Shaping a minibinder against a phage tail assembly chaperone

A phenylalanine on one of the target's helices was the landmark of this site, its ring lying among alanines, a methionine and a glutamate. The target was a phage tail assembly chaperone, possibly a single domain of it, and the binder was a helical protein of 83 residues. All structures and binding changes described here were computed, and none was checked by experiment.

Target sequence: MTKFVMTDKHLYWWPVTVRVPDPDNAGTFVEQSFEMQFEAQPREVLLACQERHAAATTDRERIEADKEQMRMCCRSWRGIVDERGADVPFSAERLDGLVGLPWGRAGIMTALAEANFGQEAKRGN

Starting binder sequence: MSEREREREALRESLRGFAEFLYNYFAPDADESVKREFMSEVDKIFDAYAETMTFRELAREVRRVADEIFDRDYAERARRRRR

Predicted structure:
Amino acid sequence: MTKFVMTDKHLYWWPVTVRVPDPDNAGTFVEQSFEMQFEAQPREVLLACQERHAAATTDRERIEADKEQMRMCCRSWRGIVDERGADVPFSAERLDGLVGLPWGRAGIMTALAEANFGQEAKRGN
Amino acid sequence: MSEREREREALRESLRGFAEFLYNYFAPDADESVKREFMSEVDKIFDAYAETMTFRELAREVRRVADEIFDRDYAERARRRRR
């Protein structure tokens, strides 16, 4: 059994699945995937993000709340490529752009929830 | 209650928590009956597959059903507005 390592940050890789609208077939989607490196956050930080999202009264406010949460939680990614197949490096600007797309935001928020609830399942005895 | 039963119940509660996140995040304005239908489907998924799927696999099935139910509800609401 590996000992617990006390550290300032806890980083982990988690799969993200995104349903991207298919440009060639109206009304259909293509599943695409990559991995996000999440940084675990204290529970009170996550609750504050949820409260900000829930309190929002406009879509703009909800999107900005989600961007703030993602900037706190996302540290890197791998497996995102451009049209030529070249790796697209992680950046805060690119993260904001991805979260600004409905399918990008949906995929990343879902993956974060999967990771959080999956960890609780292992501790539920 | 056995350890196996406790582990299974913890897994169910985690899957239900994930499902409630999806509902509150993606369909906050949907009718309560939509939430009940969705949670019923979540329990069916759990009962059918909990012994053979990991949490991530279960969550993927729950997300697929969420997309189907929430897309249907959205389309139905949009159709009513045009009338």
């Amino acid at each position: 059994m590996t000992k617990f390592v006390m550290t300032d940050k806890h980083l982990y890789w988690w799969p993200v699945t995104v349903r991207v609208p298919d440009p060639d077939n109206a009304g259909t989607f293509v599943e695409q995937s990559f991995e996000m490196q999440f940084e675990a956050q204290p529970r009170e930080v996550l609750l504050a993000c949820q409260e900000r999202h829930a309190a929002a009264t406009t879509d703009r406010e909800r999107i900005e709340a989600d961007k703030e949460q993602m900037r706190m939680c996302c540290r890197s990614w791998r497996g995102i490529v451009d049209e030529r197949g070249a790796d697209v490096p992680f950046s805060a600007e690119r993260l904001d752009g991805l979260v600004g797309l409905p399918w990008g935001r949906a995929g990343i928020m879902t993956a974060l929830a999967e990771a959080n609830f999956g960890q609780e399942a292992k501790r539920g005895n | 209650m056995s350890e196996r039963e406790r582990e299974r119940e913890a897994l169910r509660e985690s899957l239900r928590g994930f499902a409630e996140f999806l509902y509150n995040y993606f369909a906050p304005d949907a009718d309560e009956s939509v939430k009940r239908e969705f949670m019923s489907e979540v329990d069916k998924i759990f009962d059918a597959y909990a012994e053979t799927m990991t949490f991530r696999e279960l969550a993927r099935e729950v997300r697929r059903v969420a997309d189907e139910i929430f897309d249907r509800d959205y389309a139905e609401r949009a159709r009513r507005r045009r009338r």

The binder's first and third helices faced the target. Each trial mutated the binder and was compared with the parent sequence, the best design up to that point.

Trial 1 changed Arg56 to Leu in the third helix, where arginine had rested against the target's Trp14 and Pro15. Predicted stability was essentially unchanged, and the parent stayed. Leucine touched target Trp14 and Glu114, while binder Arg60 gained a salt bridge to Glu114. The charge at position 56 appeared dispensable.

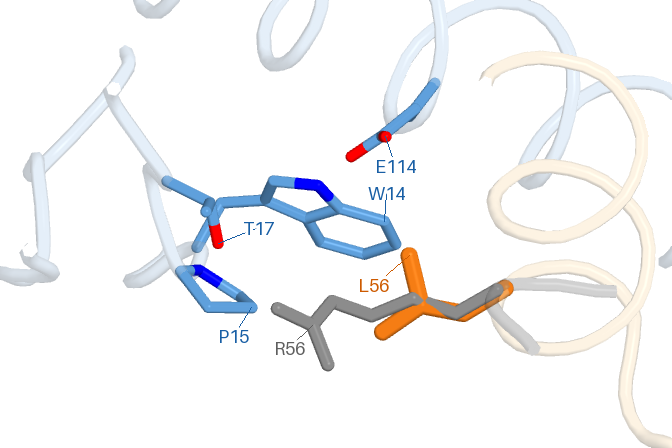
Arg56 to Leu near target Trp14, Pro15, Thr17 and Glu114, with the old side chain gray, the new one orange and target residues blue. Only one of the repeated predictions is pictured each time, with dashes for its possible hydrogen bonds; a bond that most other predictions lack is treated as absent in the text.

Trial 2 changed Phe18 to Arg in the first helix. The ring had contacted target Thr110, Ala113, Glu114 and the landmark Phe117. The mutation was predicted to destabilize the complex severely, and no reliable binding arrangement emerged. A flexible, charged chain was probably a poor substitute on this largely nonpolar patch.

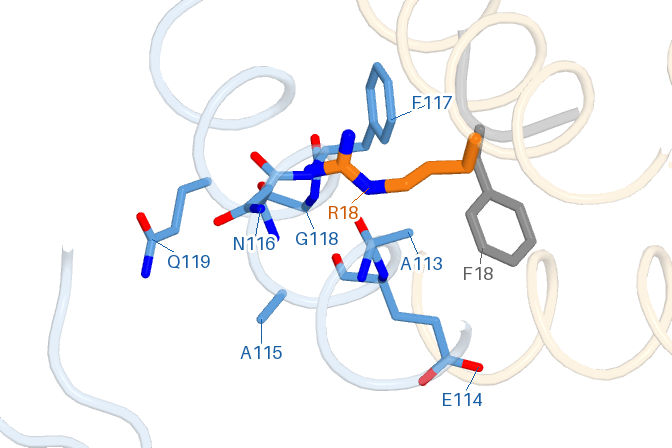
Phe18 to Arg, overlaid on the earlier design's pose, beside target residues Ala113 through Gln119.

Trial 3 changed Gly17 to Val, at a first-helix position that only grazed target Phe117. This was expected to hurt badly. Valine did pack against Phe117, but binder Ala10, Ser14 and Phe55 lost contacts with target Gly124, Ala121 and Glu114, respectively. The added bulk may have wedged the helices apart.

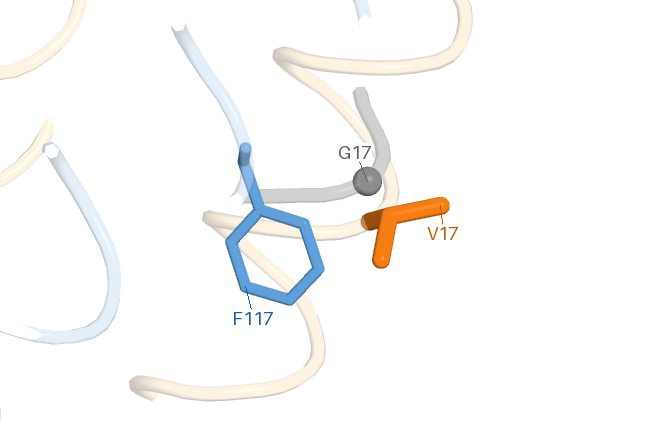
Gly17 to Val beside target Phe117.

Trial 4 combined Gly17 to Trp with Tyr25 to Phe. Glycine lay at the edge of target Phe117, while tyrosine touched target His53, Asp66 and Met109 and hydrogen-bonded to Asp66. Strong destabilization was predicted, and the binder could not be placed with confidence. Crowding at position 17, loss of the tyrosine hydroxyl, or both could have been responsible.

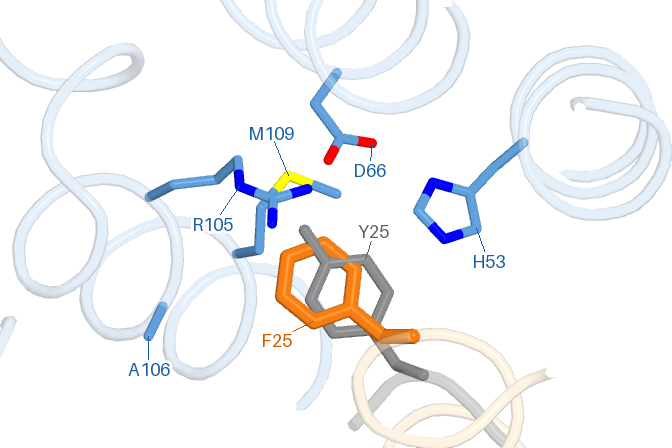
Tyr25 to Phe near target His53, Asp66, Arg105, Ala106 and Met109.

Trial 5 changed Ala59 to Gln in the third helix, where the methyl group met target Glu114. The complex was predicted to be much less stable. Glutamine still touched Glu114 and binder Phe21 reached Phe117, but binder Phe55 lost both of those target residues and binder Glu7 left Asn125. The longer side chain probably displaced its aromatic neighbor.

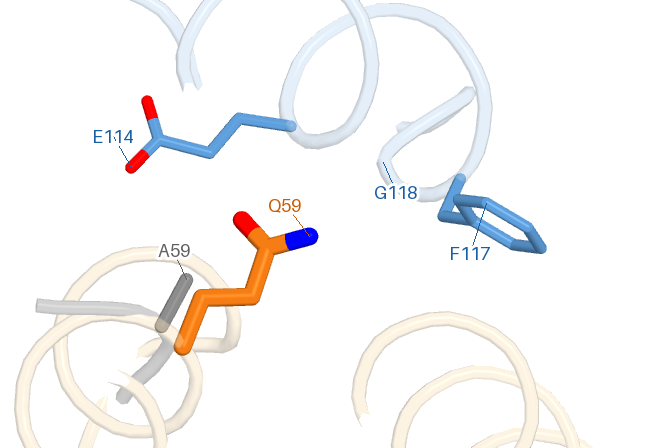
Ala59 to Gln near target Glu114, Phe117 and Gly118.

Trial 6 changed Phe26 to Tyr, adding a hydroxyl to a first-helix ring that leaned on target Ala106. The mutation was expected to hurt greatly. Tyrosine kept that contact and hydrogen-bonded to target Thr110 and the Ala106 backbone, while binder Ala10 lost Gly124. Accommodating the longer ring system may have shifted the helix, though the contacts hardly explained so large a penalty.

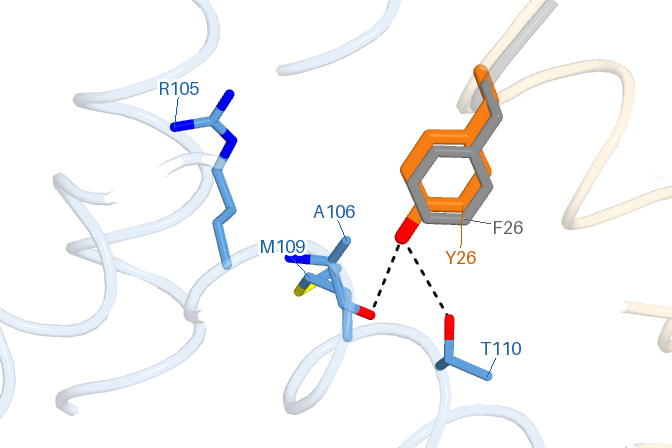
Phe26 to Tyr near target Arg105, Ala106, Met109 and Thr110.

Trial 7 changed Phe21 to Val, where the first helix lay against target Met109 and Ala113. A large destabilization was predicted. Valine touched Ala113 and Phe117 but missed Met109. Binder Leu22 gained target Thr110, while Glu7, Ala10 and Ser14 lost contacts further along the target. The helix seemed to have resettled around an underfilled space.

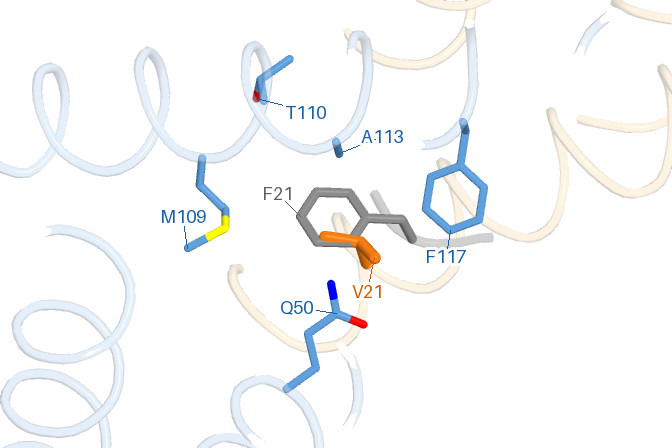
Phe21 to Val near target Gln50, Met109, Thr110, Ala113 and Phe117.

Trial 8 paired Arg56 to Gln with Asp67 to Asn, both in the third helix. Arginine had touched target Trp14 and Pro15, and aspartate had formed a salt bridge with target Arg19. Together they were predicted to stabilize the complex, and this variant became the parent sequence. Gln56 kept Trp14, and Asn67 hydrogen-bonded to Arg19. Binder Arg63 gained a salt bridge to target Glu114, while Glu7 loosened from Asn125. The new ion pair may have contributed, but neither mutation could be credited alone.

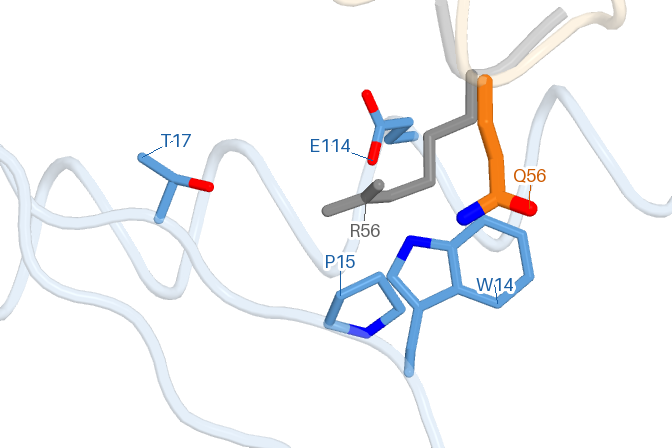
Arg56 to Gln near target Trp14, Pro15, Thr17 and Glu114.

Trial 9 combined Glu7 to Ala with Phe18 to Tyr. Glutamate now only brushed target Asn125, whereas the ring covered Thr110, Ala113, Glu114 and Phe117. The pair was expected to hurt. Ala7 skimmed target Gly124, and Tyr18 retained the ring's contacts and added a hydrogen bond to Glu114, but binder Asn67 lost its bond to Arg19. Burying a hydroxyl may have been costly, although the two mutations were not separated.

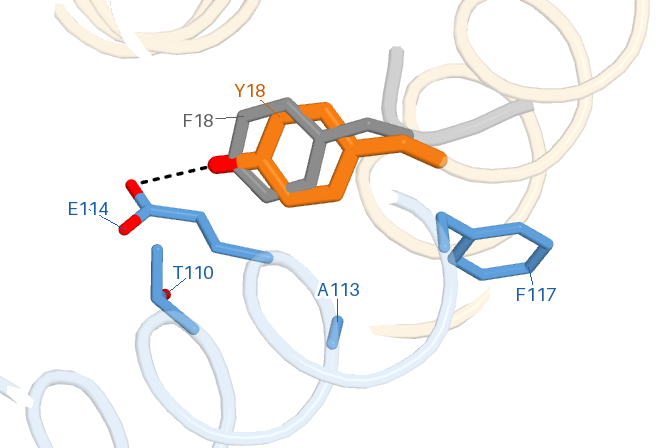
Phe18 to Tyr near target Thr110, Ala113, Glu114 and Phe117.

Trial 10 changed Phe26 to His, again at the contact with target Ala106. It was expected neither to help nor to hurt, so the parent was retained. Histidine kept Ala106 and hydrogen-bonded to target Thr110. Tyrosine had also bonded to Thr110, suggesting that a compact ring mattered more here than that bond.

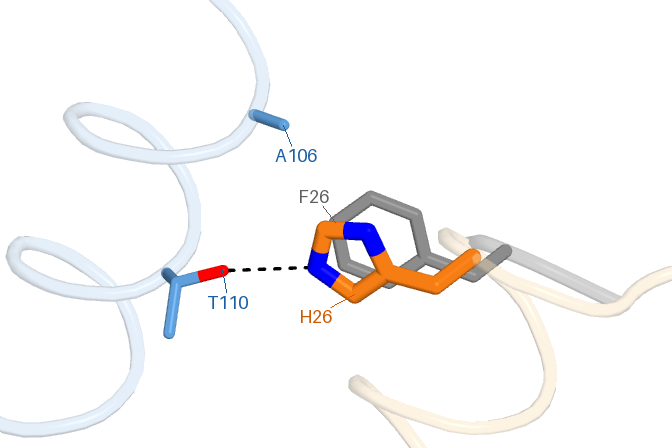
Phe26 to His beside target Ala106 and Thr110.

Trial 11 changed Ser14 to Tyr in the first helix. In this parent, serine touched target Ala121 and hydrogen-bonded to the backbones of Phe117 and Ala121. The substitution was predicted to destabilize the complex. Tyrosine lay against target Glu120 and Ala121 without those bonds, and binder Ala10 and Phe55 lost Gly124 and Glu114, respectively. Serine's short reach probably suited this close approach to the backbone.

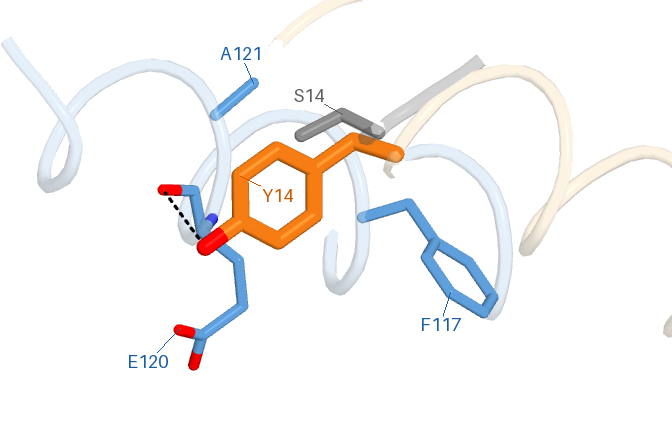
Ser14 to Tyr near target Phe117, Glu120 and Ala121.

Trial 12 changed Phe21 to Asn, replacing the ring that met target Met109 and Ala113. Predicted stability fell sharply. Asparagine made only glancing contact with Ala113 and Phe117; binder Leu22 again reached Thr110, and Phe55 lost Glu114. Like valine, it was probably too small, and its amide was ill suited to nonpolar surroundings.

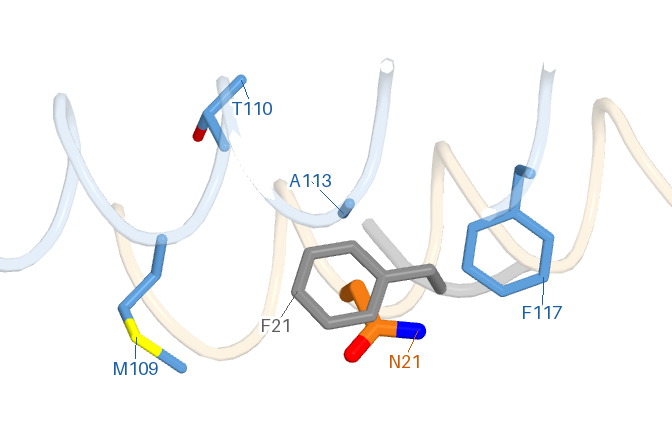
Phe21 to Asn near target Met109, Thr110, Ala113 and Phe117.

Trial 13 combined Phe18 to Lys with Phe55 to Lys. Both rings had contacted target Glu114 and Phe117, with Phe18 also covering Thr110 and Ala113, and Phe55 covering Gly118. This was expected to hurt severely, and no dependable complex was modelled. Any attraction to Glu114 apparently could not replace the combined aromatic packing.

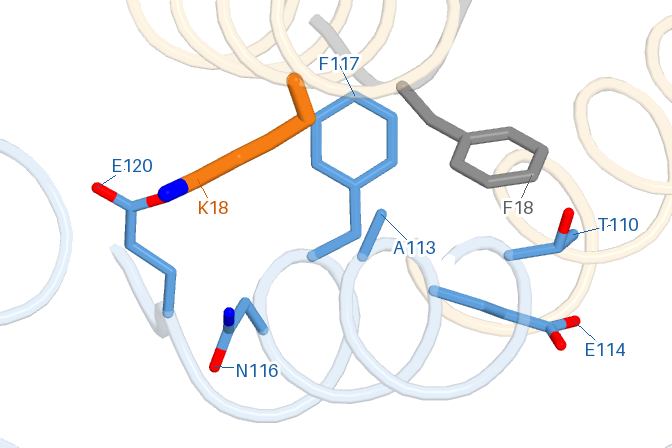
Phe18 to Lys near target Thr110, Ala113, Glu114, Asn116, Phe117 and Glu120.

Trial 14 combined Gln56 to Tyr with Ala59 to Tyr, at positions touching target Trp14 and Glu114, respectively. The pair was predicted to destabilize the complex greatly. Both tyrosines contacted Glu114, and Tyr59 hydrogen-bonded to the target backbone at Phe117 and Gly118. However, binder Ala10, Ser14 and Phe55 all lost interactions. Crowding at position 59 would fit the glutamine result, but Tyr56 may have shared the blame.

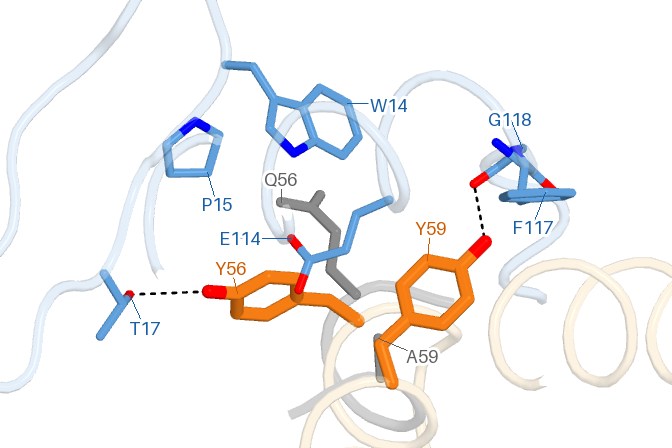
Gln56 to Tyr and Ala59 to Tyr near target Trp14, Pro15, Thr17, Glu114, Phe117 and Gly118.

Trial 15 changed Tyr25 to Pro, removing the first-helix side chain that touched target His53 and Met109 and bonded to Asp66. A heavy loss of stability was predicted, with no trustworthy placement of the binder. Proline could not reproduce those interactions and, lacking a backbone amide hydrogen, may also have distorted the helix.

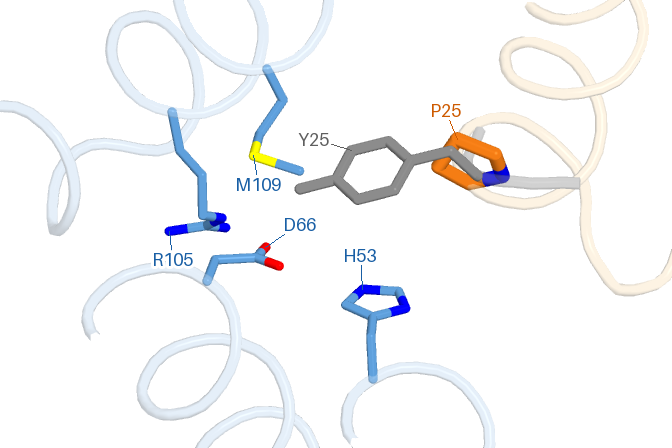
Tyr25 to Pro, overlaid on the earlier design's pose, near target His53, Asp66, Arg105 and Met109.

Trial 16 paired Ser14 to Ile with Asp71 to Trp. Serine had bonded to the target backbone at Phe117 and Ala121, and aspartate, in the third helix, had formed a salt bridge with target Arg19. The combination was expected to hurt. Isoleucine packed against Phe117, Glu120 and Ala121, tryptophan found no lasting partner, and binder Ala10 lost Gly124. Either set of lost polar interactions could have accounted for the result.

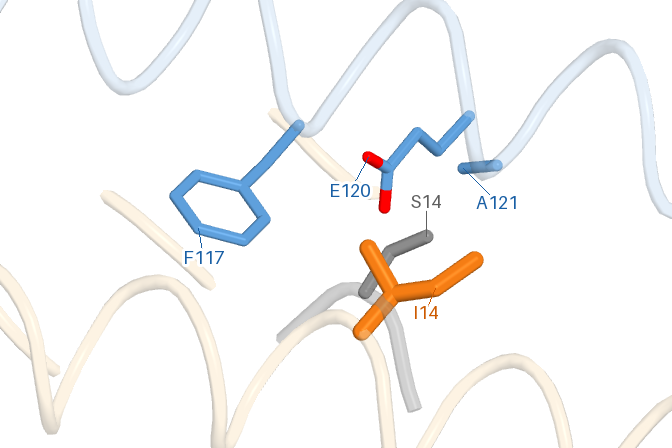
Ser14 to Ile near target Phe117, Glu120 and Ala121.

Trial 17 combined Phe55 to Thr with Asn67 to Asp. The ring had covered target Glu114, Phe117 and Gly118, and asparagine had bonded to target Arg19. The complex was predicted to be far less stable, and its geometry was uncertain. Because the starting binder had accommodated Asp67, losing the ring was the likelier cause, though this was not tested alone.

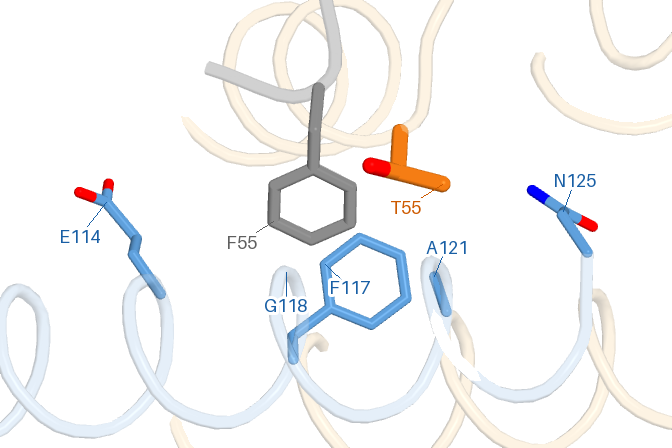
Phe55 to Thr near target Glu114, Phe117, Gly118, Ala121 and Asn125.

Trial 18 changed Phe21 to Trp, at the contact with target Met109 and Ala113. The mutation was predicted to stabilize the complex and was kept. Tryptophan preserved both contacts and extended to target Thr110 and Phe117. Its broad indole ring probably covered a surface that phenylalanine filled only partly and that valine and asparagine had left more open.

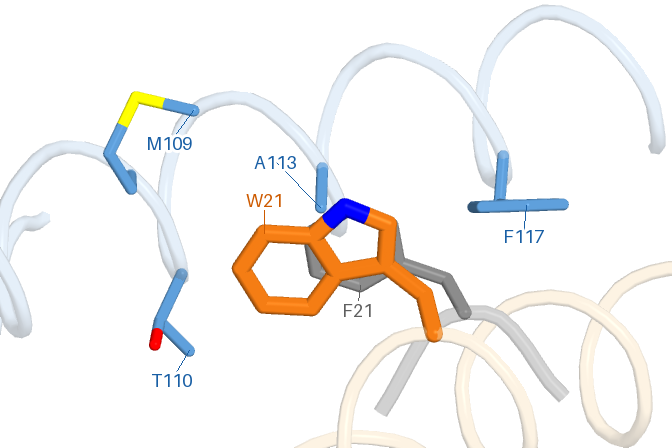
Phe21 to Trp near target Met109, Thr110, Ala113 and Phe117.

The best design overall carried Phe21 to Trp, Arg56 to Gln and Asp67 to Asn. It was predicted to form a more stable complex than the starting binder, with a confidently modelled interface.

Final binder sequence: MSEREREREALRESLRGFAEWLYNYFAPDADESVKREFMSEVDKIFDAYAETMTFQELAREVRRVANEIFDRDYAERARRRRR

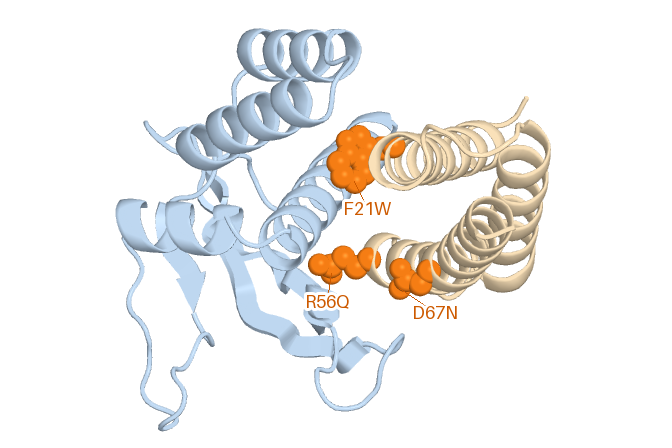
The whole final complex, with the target pale blue, the binder pale orange and side chains that differ from the start as orange spheres.

The predictions favored aromatic coverage of the target helix from Met109 to Gly118, supplied by binder Phe18, Trp21 and Phe55. Binder Tyr25 bonded to target Asp66 on one flank, with phenylalanine or histidine acceptable at position 26. Close approaches favored small binder residues: Ser14 at the target backbone, Gly17 beside Phe117 and Ala59 against Glu114. Around this core, binder Gln56 met target Trp14, Arg63 paired with Glu114, and Asn67 and Asp71 engaged Arg19.

The changes to avoid, by these predictions, were shrinking or charging the central aromatics, enlarging the small residues, and placing proline at position 25 or tyrosine at 26. An added hydrogen bond was no guarantee of improvement, especially when existing contacts were lost along with it.